Client: The target is gluconokinase from Pseudomonadota.

Target sequence: MGVSGCGKSEIGARLAERLGCRHIEGDAYHSRHNIQKMAAGIPLDDADREDWLERLSEELALARKGGAGLVLSCSALKRKYRDLLRQGDPDVVFVHLSGPRSLIEERMRVRPNHFMPVSLLDSQFRDLQPLDASETGVVMDVGLPPDELVKKVLECIDKT

Starting minibinder: SEPERRFEEERRRFAARIQELEREMEELRRRYGGDPELMERFERDFERRLRRAFREFAAHYFN

Here is the predicted structure of the unmutated complex.
């Protein structure tokens, strides 16, 4: 989990490789309706997000039932979004890739063809509800090298 | 601002591609709407192309 530019896709892919399981991108699971709304410049509403998160929750449930691991890359910025995902697998571990806004902006700025409006990044930081003490998860510093970050995540998962 | 202008340009390109796919699909429904099997194949192809267009747009924005 985390804001745009925090490394969800890269770290998710590396984790899935190390765990020997699937990696899925949450954004690949939007409905036709959600895709068409975003194309029209219309914000998704709560019902649109719940339908999308329910689809992702079903993927988690299928992986749990099959006894296979799954790594899901999803922003999951609000507690209620994380609660919906937990309906699929109550043992899901959230990995919050966390860092200061300035570091994340610099990383996005140096990436070719990456266009994140400041207002949209501000909105994501405003929406971000950090992992609560009652939630199963870990907070990881995006400033760490990717290999060290993945190693630390694997160590935390082994202890749970 | 420059990032906001580039984002809106990419969103308009994405919207134009979606409208083109919708027009093509509407034409196929008009020509072949009496064939359920053929229409199901066209609907799957439309879905695949729609998701591809979204992934290309999202690469500029959410990656």
């Amino acid at each position: 989990m985390g804001v745009s530019g925090c490394g969800k896709s890269e770290i998710g892919a590396r984790l899935a490789e190390r765990l020997g399981c699937r990696h899925i991108e949450g954004d690949a699971y939007h409905s036709r309706h959600n895709i068409q709304k975003m194309a029209a410049g219309i914000p998704l509403d709560d019902a649109d997000r719940e339908d999308w998160l329910e689809r992702l929750s079903e993927e988690l449930a299928l992986a749990r039932k099959g006894g296979a691991g799954l790594v899901l890359s999803c922003s999951a910025l609000k507690r209620k979004y994380r609660d919906l995902l937990r309906q699929g697998d109550p043992d899901v571990v959230f990995v919050h890739l966390s860092g200061p806004r300035s570091l994340i902006e610099e990383r996005m700025r140096v990436r070719p063809n990456h266009f994140m409006p400041v207002s949209l990044l501000d909105s994501q930081f405003r929406d971000l509800q950090p992992l609560d003490a009652s939630e199963t998860g870990v907070v990881m510093d995006v400033g760490l090298p990717p290999d060290e970050l993945v190693k630390k995540v694997l160590e935390c998962i082994d202890k749970t | 601002s420059e990032p906001e202008r580039r984002f809106e340009e990419e969103r308009r390109r994405f919207a134009a591609r979606i409208q083109e796919l919708e027009r093509e699909m509407e034409e196929l429904r008009r020509r072949y709407g009496g064939d359920p099997e053929l229409m199901e194949r066209f609907e799957r192809d439309f879905e695949r192309r729609l998701r591809r267009a979204f992934r290309e747009f999202a690469a500029h924005y959410f990656n």

Consultant: Every structure and outcome here is a computed prediction, and none rests on a binding measurement.

Client: How does the binder fare with Phe7→Thr, Phe14→Leu, Glu43→Tyr and Phe62→Leu?

Consultant: This candidate is inferior by the score, so the start remains the working design. The smaller residues at 7 and 14 lose the target's Leu120 and Ile35, respectively, and Tyr43 gives up a salt bridge to its Arg32. These losses may outweigh Leu62's new contacts with target Ser4 and Asp27.

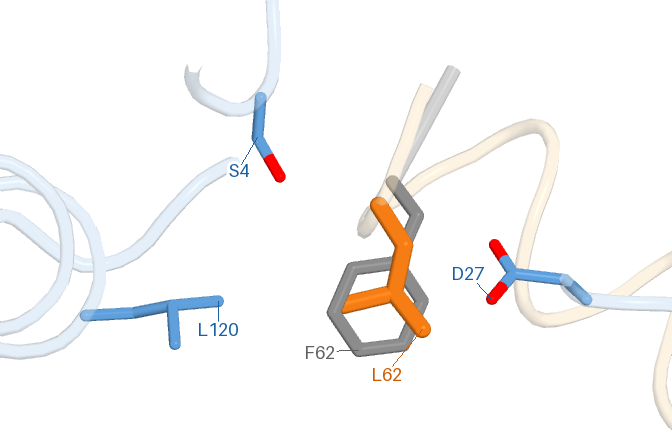
Phe62→Leu is shown with the old side chain gray, the new one orange, and target Ser4, Asp27 and Leu120 blue. Throughout, dashed lines are the polar contacts of just the one model drawn; some don't hold up in repeat predictions, and the text doesn't count them.

Client: What about Pro3→Val, Glu10→Asp and Arg11→Tyr?

Consultant: A predicted loss, and they are dropped. Val3 rests against target Phe115, and Tyr11 hydrogen-bonds to the target backbone at Met38, Ala39 and Gly41. However, the shorter Asp10 no longer reaches Phe115, and the binder loses hydrogen bonds to target Ala28 and Arg111.

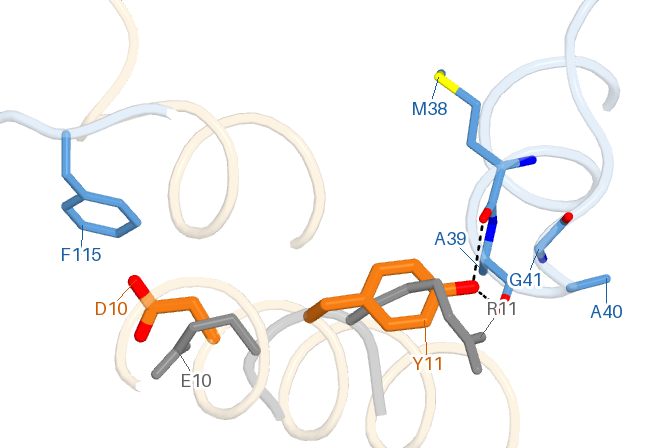
Arg11→Tyr and Glu10→Asp appear with target Met38, Ala39, Gly41 and Phe115.

Client: And Glu47→Asp with Arg51→Gln?

Consultant: The pair is predicted to be advantageous and enters the working design. Asp47 preserves the salt bridge to target Arg32. Gln51 keeps a hydrogen bond to the target's His30 backbone, loses one to Ala28 and meets Ile35. It also removes a positive charge near target Arg55, which plausibly relieves repulsion.

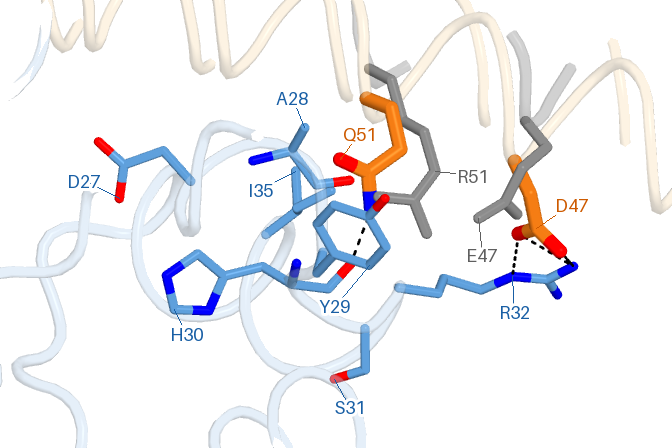
Arg51→Gln and Glu47→Asp are drawn with target Ala28, His30, Arg32 and Ile35.

Client: What follows from Arg6→Met, Ala15→Thr and Ala58→Phe?

Consultant: The modelled interaction gets weaker, so none is kept. Thr15 gains a hydrogen bond to the backbone of target Ala39 while binder Arg11 loses its own, suggesting competition. Met6 simply retains contact with target Phe115, and the large Phe58 only grazes target Asp27.

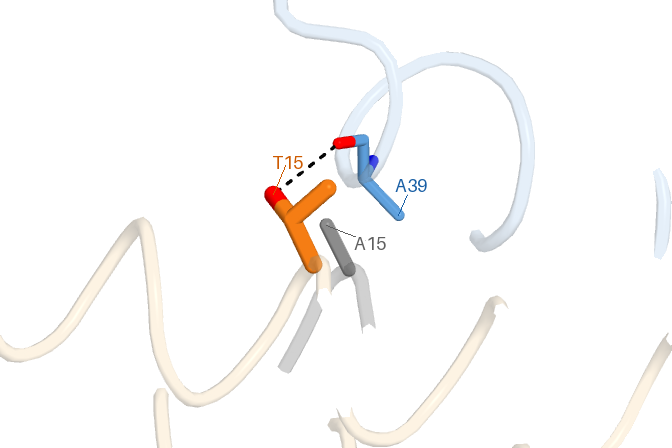
Ala15→Thr is shown beside target Ala39.

Client: How about Phe14→Leu and Ile18→Val?

Consultant: This candidate is superior by the score and becomes the working design. Both smaller side chains, on the first helix, still touch target Ala39, although position 14 lets go of target Ile35 and Met38. The contacts do not explain the gain.

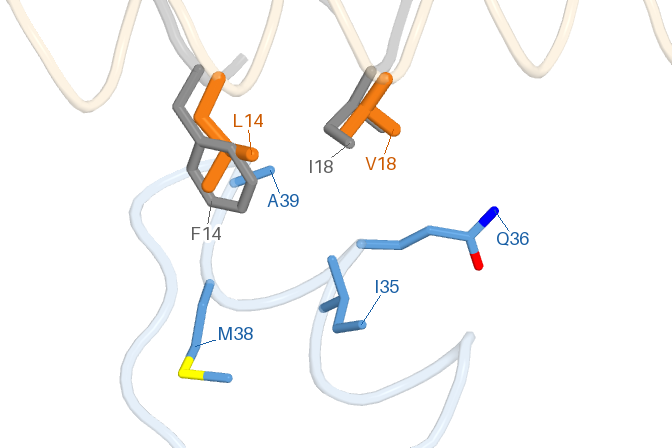
Phe14→Leu and Ile18→Val appear with target Ile35, Gln36, Met38 and Ala39.

Client: What do Leu14→Glu, Val18→Trp and Asp47→Met do?

Consultant: They are predicted to be severely damaging and are discarded. No reliable binding arrangement emerges, so I can only infer why. A charge and a bulky ring replace the aliphatic groups against target Ala39, while methionine cannot form the salt bridge to target Arg32.

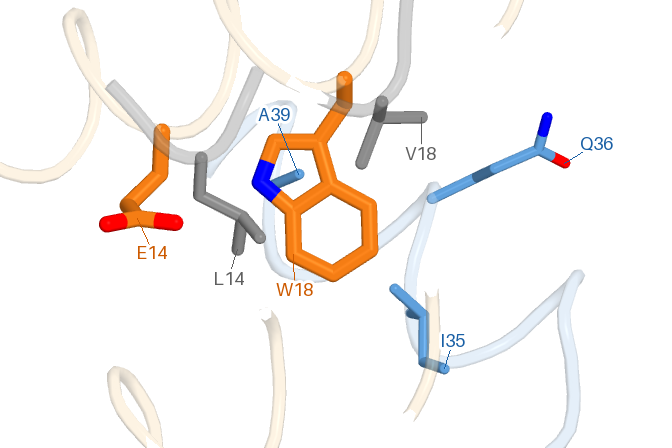
Val18→Trp and Leu14→Glu are pictured with target Ile35, Gln36 and Ala39.

Client: And Pro3→Ile, Ala15→Arg and His60→Tyr?

Consultant: These are predicted to destabilize the complex, and the working design stands. His60 hydrogen-bonds to the target's loop backbone at Asn113 and Phe115, and Tyr60 exchanges those bonds for one to His114. That may cost more than Ile3 and Arg15 add by touching target Phe115, Met116, Ala39 and Ala40.

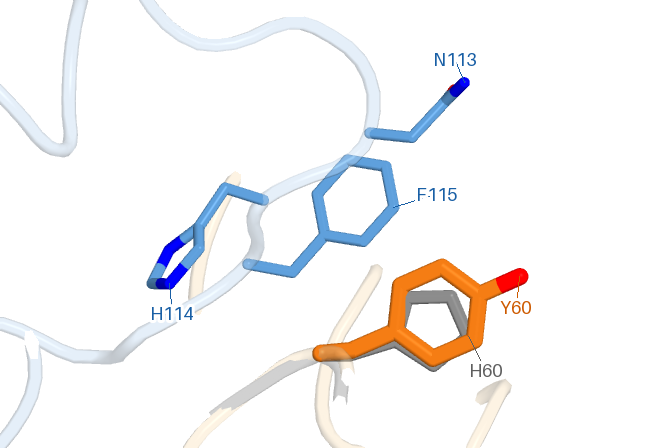
His60→Tyr is shown with target Asn113, His114 and Phe115.

Client: What happens with Leu14→Ile, Ala59→Leu and Phe62→Tyr?

Consultant: The candidate is inferior by the score and is set aside. Leu59 reaches target Glu25, and Tyr62 reaches target Lys8 and Leu120. Yet Ile14 scarcely meets target Ala39, binder Phe54 loses target Asp27 and His30, and binder His60 loses its backbone bond to target Phe115. New contacts seem to come at the expense of established ones.

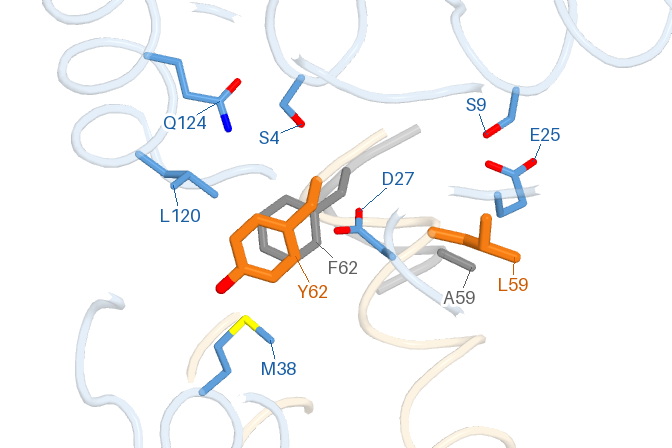
Phe62→Tyr and Ala59→Leu appear among target Ser4, Glu25, Asp27 and Leu120.

Client: How do Phe7→Tyr, Met25→Leu and Tyr61→Val compare?

Consultant: The modelled interaction gets stronger, and all three carry forward. Tyr7 keeps an aromatic ring against target Pro117 and Leu120, while Leu25 only brushes target Arg32. Val61 largely withdraws from target Met116, and the backbone bond to target Ser4 passes from binder position 61 to Phe62. No contact clearly accounts for the improvement.

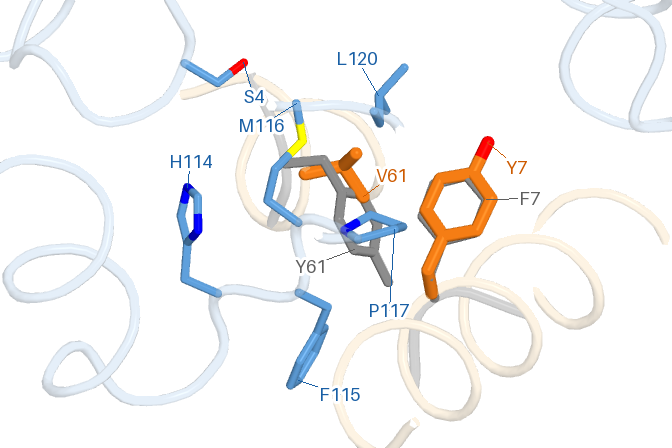
Tyr61→Val and Phe7→Tyr are drawn with target Ser4, Met116, Pro117 and Leu120.

Client: What about Glu43→Lys, Asp47→Glu and Leu50→Phe?

Consultant: A large predicted loss, so they are rejected. All three old residues engage target Arg32. Their replacements sit in a different pose, contacting target Met38 and Ser119 through Leu121. A positive lysine facing arginine, with extra bulk nearby, probably disfavors the original arrangement.

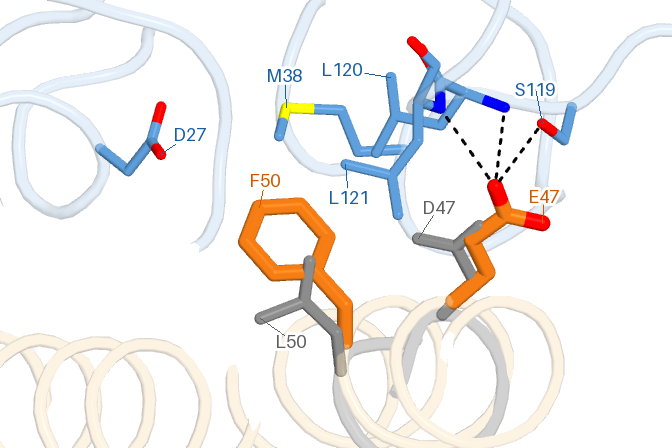
Asp47→Glu and Leu50→Phe are shown near target Met38, Ser119, Leu120 and Leu121, with the old binder laid onto the new pose.

Client: And Arg11→Trp with Leu14→Lys?

Consultant: This candidate is far inferior by the score, and neither substitution stays. Trp11 lies against target Met38, Ala39 and Gly41 but lacks arginine's hydrogen bond to the Ala39 backbone. Lys14 loses leucine's contact with that alanine, whose methyl group presumably suits a nonpolar partner.

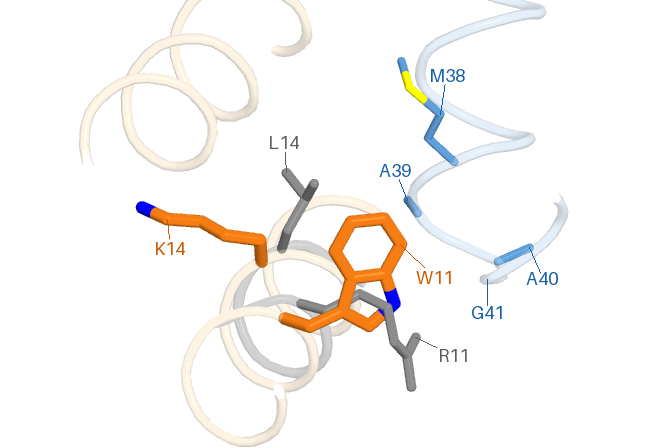
Arg11→Trp and Leu14→Lys appear beside target Met38 through Gly41.

Client: What comes of Arg6→Lys, Glu43→Asn, Arg55→Met and Asn63→Gln?

Consultant: Together they are predicted to stabilize the complex, and they join the working design. Lys6 retains target Phe115, and Asn43 replaces the salt bridge to target Arg32 with a hydrogen bond. Met55 extends its position's contact from target Ala28 to Glu25 and Asp27. Gln63 keeps a backbone bond to target Arg111 and trades the target's Gly5 and Ser9 for His114. Methionine's broader packing may help, but its contribution is not isolated.

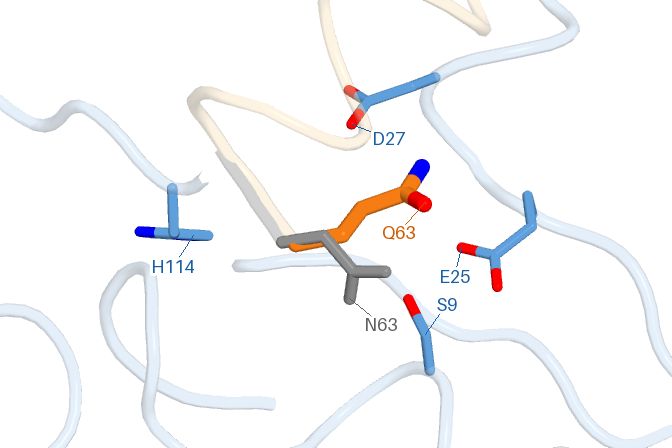
Asn63→Gln is pictured with target Ser9, Glu25, Asp27 and His114.

Client: How about Phe46→Ile, Phe54→Glu, Ala59→Leu and Gln63→Tyr?

Consultant: They are predicted to be highly damaging and are not adopted. The binder cannot be placed with confidence. In the working design, Phe46 lies against target Arg32, and Phe54 spans target Asp27, His30, Ile35 and Met38. Glutamate at 54 would probably bury a charge beside Asp27, though the other substitutions may share the blame.

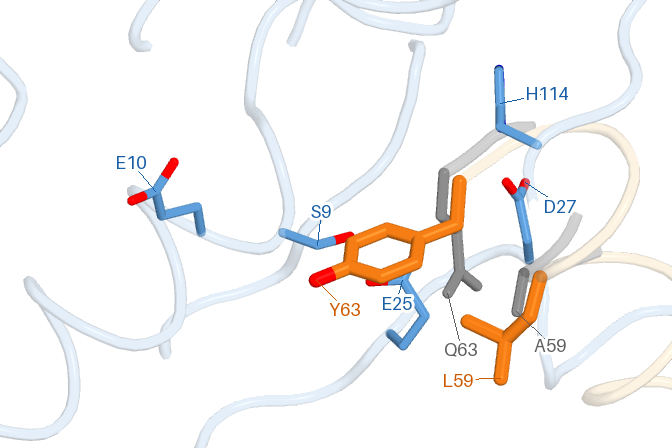
Gln63→Tyr and Ala59→Leu are shown with target Ser9, Glu25, Asp27 and His114.

Client: And Pro3→Ala with Val18→Ala?

Consultant: These are predicted to be tolerated, with essentially no change, so the working design stays. Position 3 skims target Phe115 and Met116 either way, and Ala18 loses only marginal contact with target Gln36 and Ala39. Neither old side chain appears to contribute much.

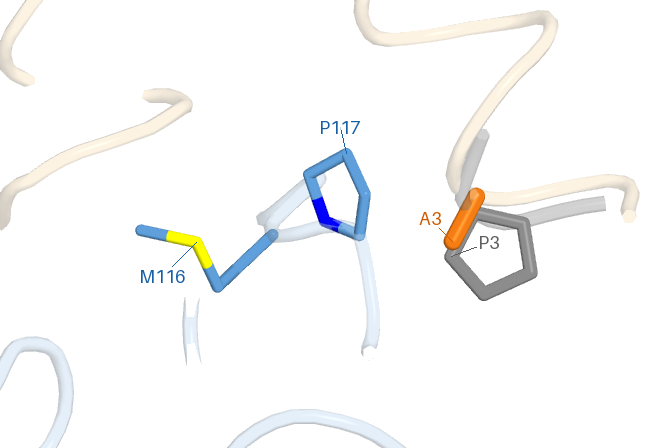
Pro3→Ala appears near target Met116 and Pro117.

Client: What do Lys6→Met, Asn43→Leu and Asp47→Pro give?

Consultant: The modelled interaction gets much weaker, and they are dropped. Met6 still meets target Phe115, but positions 43 and 47 lose their hydrogen bond and salt bridge to target Arg32. Proline may also distort the second helix. Binder Glu22 pairs with Arg32 instead, apparently without compensating.

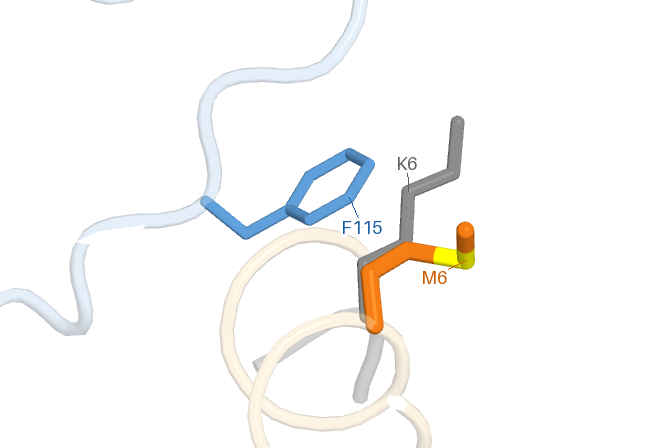
Lys6→Met is drawn beside target Phe115.

Client: What about Asn43→Gln, Phe54→Ser and His60→Leu?

Consultant: A predicted loss, leaving the working design unchanged. Gln43 hardly engages target Arg32, and little Ser54 retains only target Ile35 from the patch phenylalanine covers. Leu60 preserves the backbone pairing with target Phe115 but cannot make histidine's side-chain hydrogen bond to target Asn113.

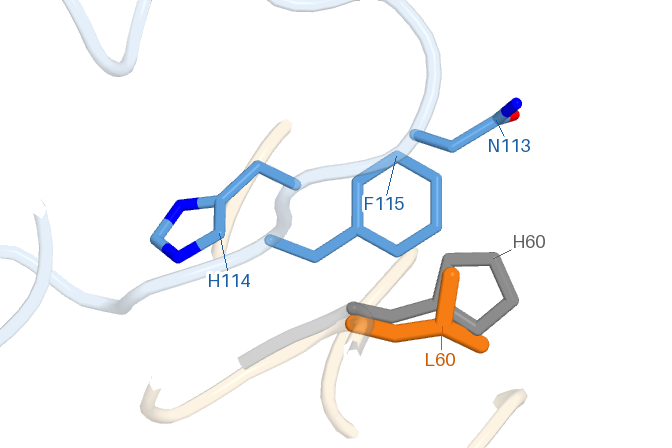
His60→Leu is shown with target Asn113, His114 and Phe115.

Client: And Leu25→Thr with Asp47→Glu?

Consultant: The pair is inferior by the score and is not kept. Glu47 still forms the salt bridge to target Arg32, but Thr25 has no stable target contact, and binder Asn43 loses its hydrogen bond to that arginine. The longer acid may shift the geometry there.

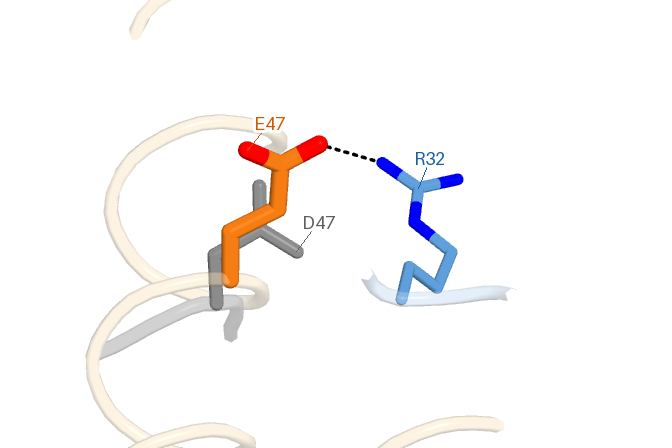
Asp47→Glu appears with target Arg32.

Client: How do Glu10→Ala, Asp47→Gln and Phe62→Leu fare?

Consultant: They are predicted to destabilize the complex and are left out. Ala10 mostly loses target Phe115. Neutral Gln47 forfeits the salt bridge to target Arg32, and binder Asn43's hydrogen bond goes too. Leu62 touching target Asp27 and binder Glu22 pairing with Arg32 seem insufficient replacements.

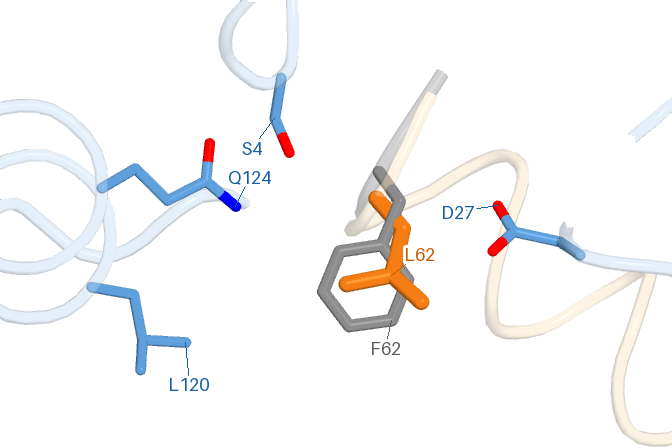
Phe62→Leu is pictured with target Ser4, Asp27, Leu120 and Gln124.

Client: What happens with Ala15→Glu, Val18→Leu, Phe54→Met and Ala58→Tyr?

Consultant: The predicted loss is large, so the working design holds. Met54 keeps target Ile35 and Met38 but loses Asp27 and His30, and Glu15 loosens contact with target Ala39. Leu18 and Tyr58 add packing against that target helix, so contacts alone do not explain the size of the drop.

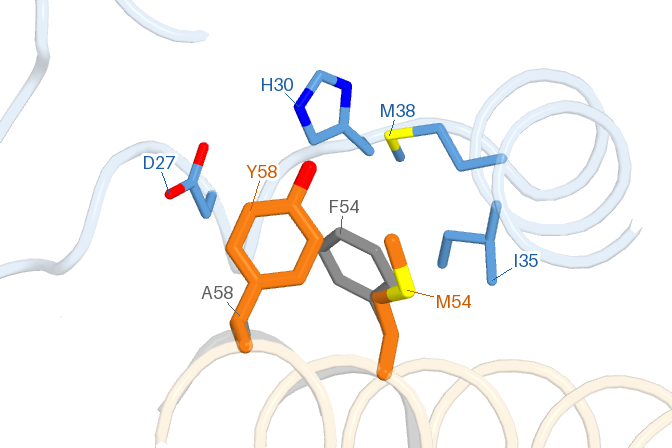
Phe54→Met and Ala58→Tyr are drawn with target Asp27, His30, Ile35 and Met38.

Client: Which design is best overall?

Consultant: The working design, which is far superior to the start by the score and has a confidently predicted interface. It carries Arg6→Lys, Phe7→Tyr, Phe14→Leu, Ile18→Val, Met25→Leu, Glu43→Asn, Glu47→Asp, Arg51→Gln, Arg55→Met, Tyr61→Val and Asn63→Gln.

Final sequence: SEPERKYEEERRRLAARVQELERELEELRRRYGGDPELMERFNRDFDRRLQRAFMEFAAHVFQ

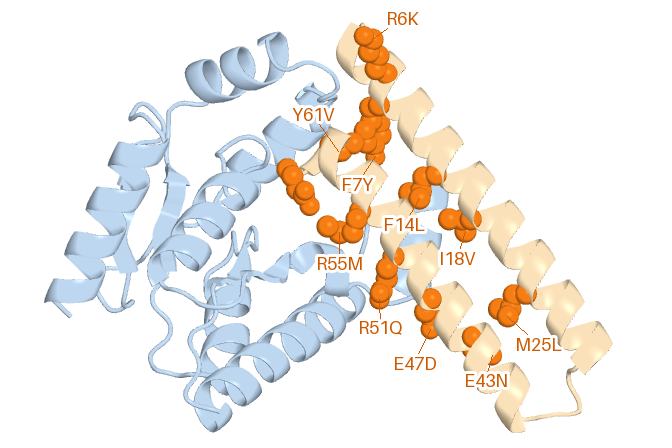
The whole final complex shows the target in pale blue, the binder in pale orange, and side chains differing from the start as orange spheres.

Client: What does this target want from a binder?

Consultant: The substitutions come in groups, so individual preferences are inferences. On the binder's second helix, the predictions favor surrounding target Arg32 with a short acid at 47, a hydrogen-bonding partner at 43, and nonpolar Phe46 and Leu50. They favor phenylalanine at 54, spanning target Asp27, His30, Ile35 and Met38, with neutral Gln51 and Met55 in place of arginines. Histidine at 60 supplies hydrogen bonds to the target's Asn113 to Phe115 loop.

On the first helix, they favor an aromatic at 7 against target Pro117, and side chains at 6 and 10 long enough to reach target Phe115. Around target Ala39, they favor binder Arg11 for hydrogen bonding and Leu14 for packing.

They disfavor a charge at 14, replacing Phe54 or His60, and removing the acid at 47. Added bulk that makes new contacts while displacing these is generally a predicted loss.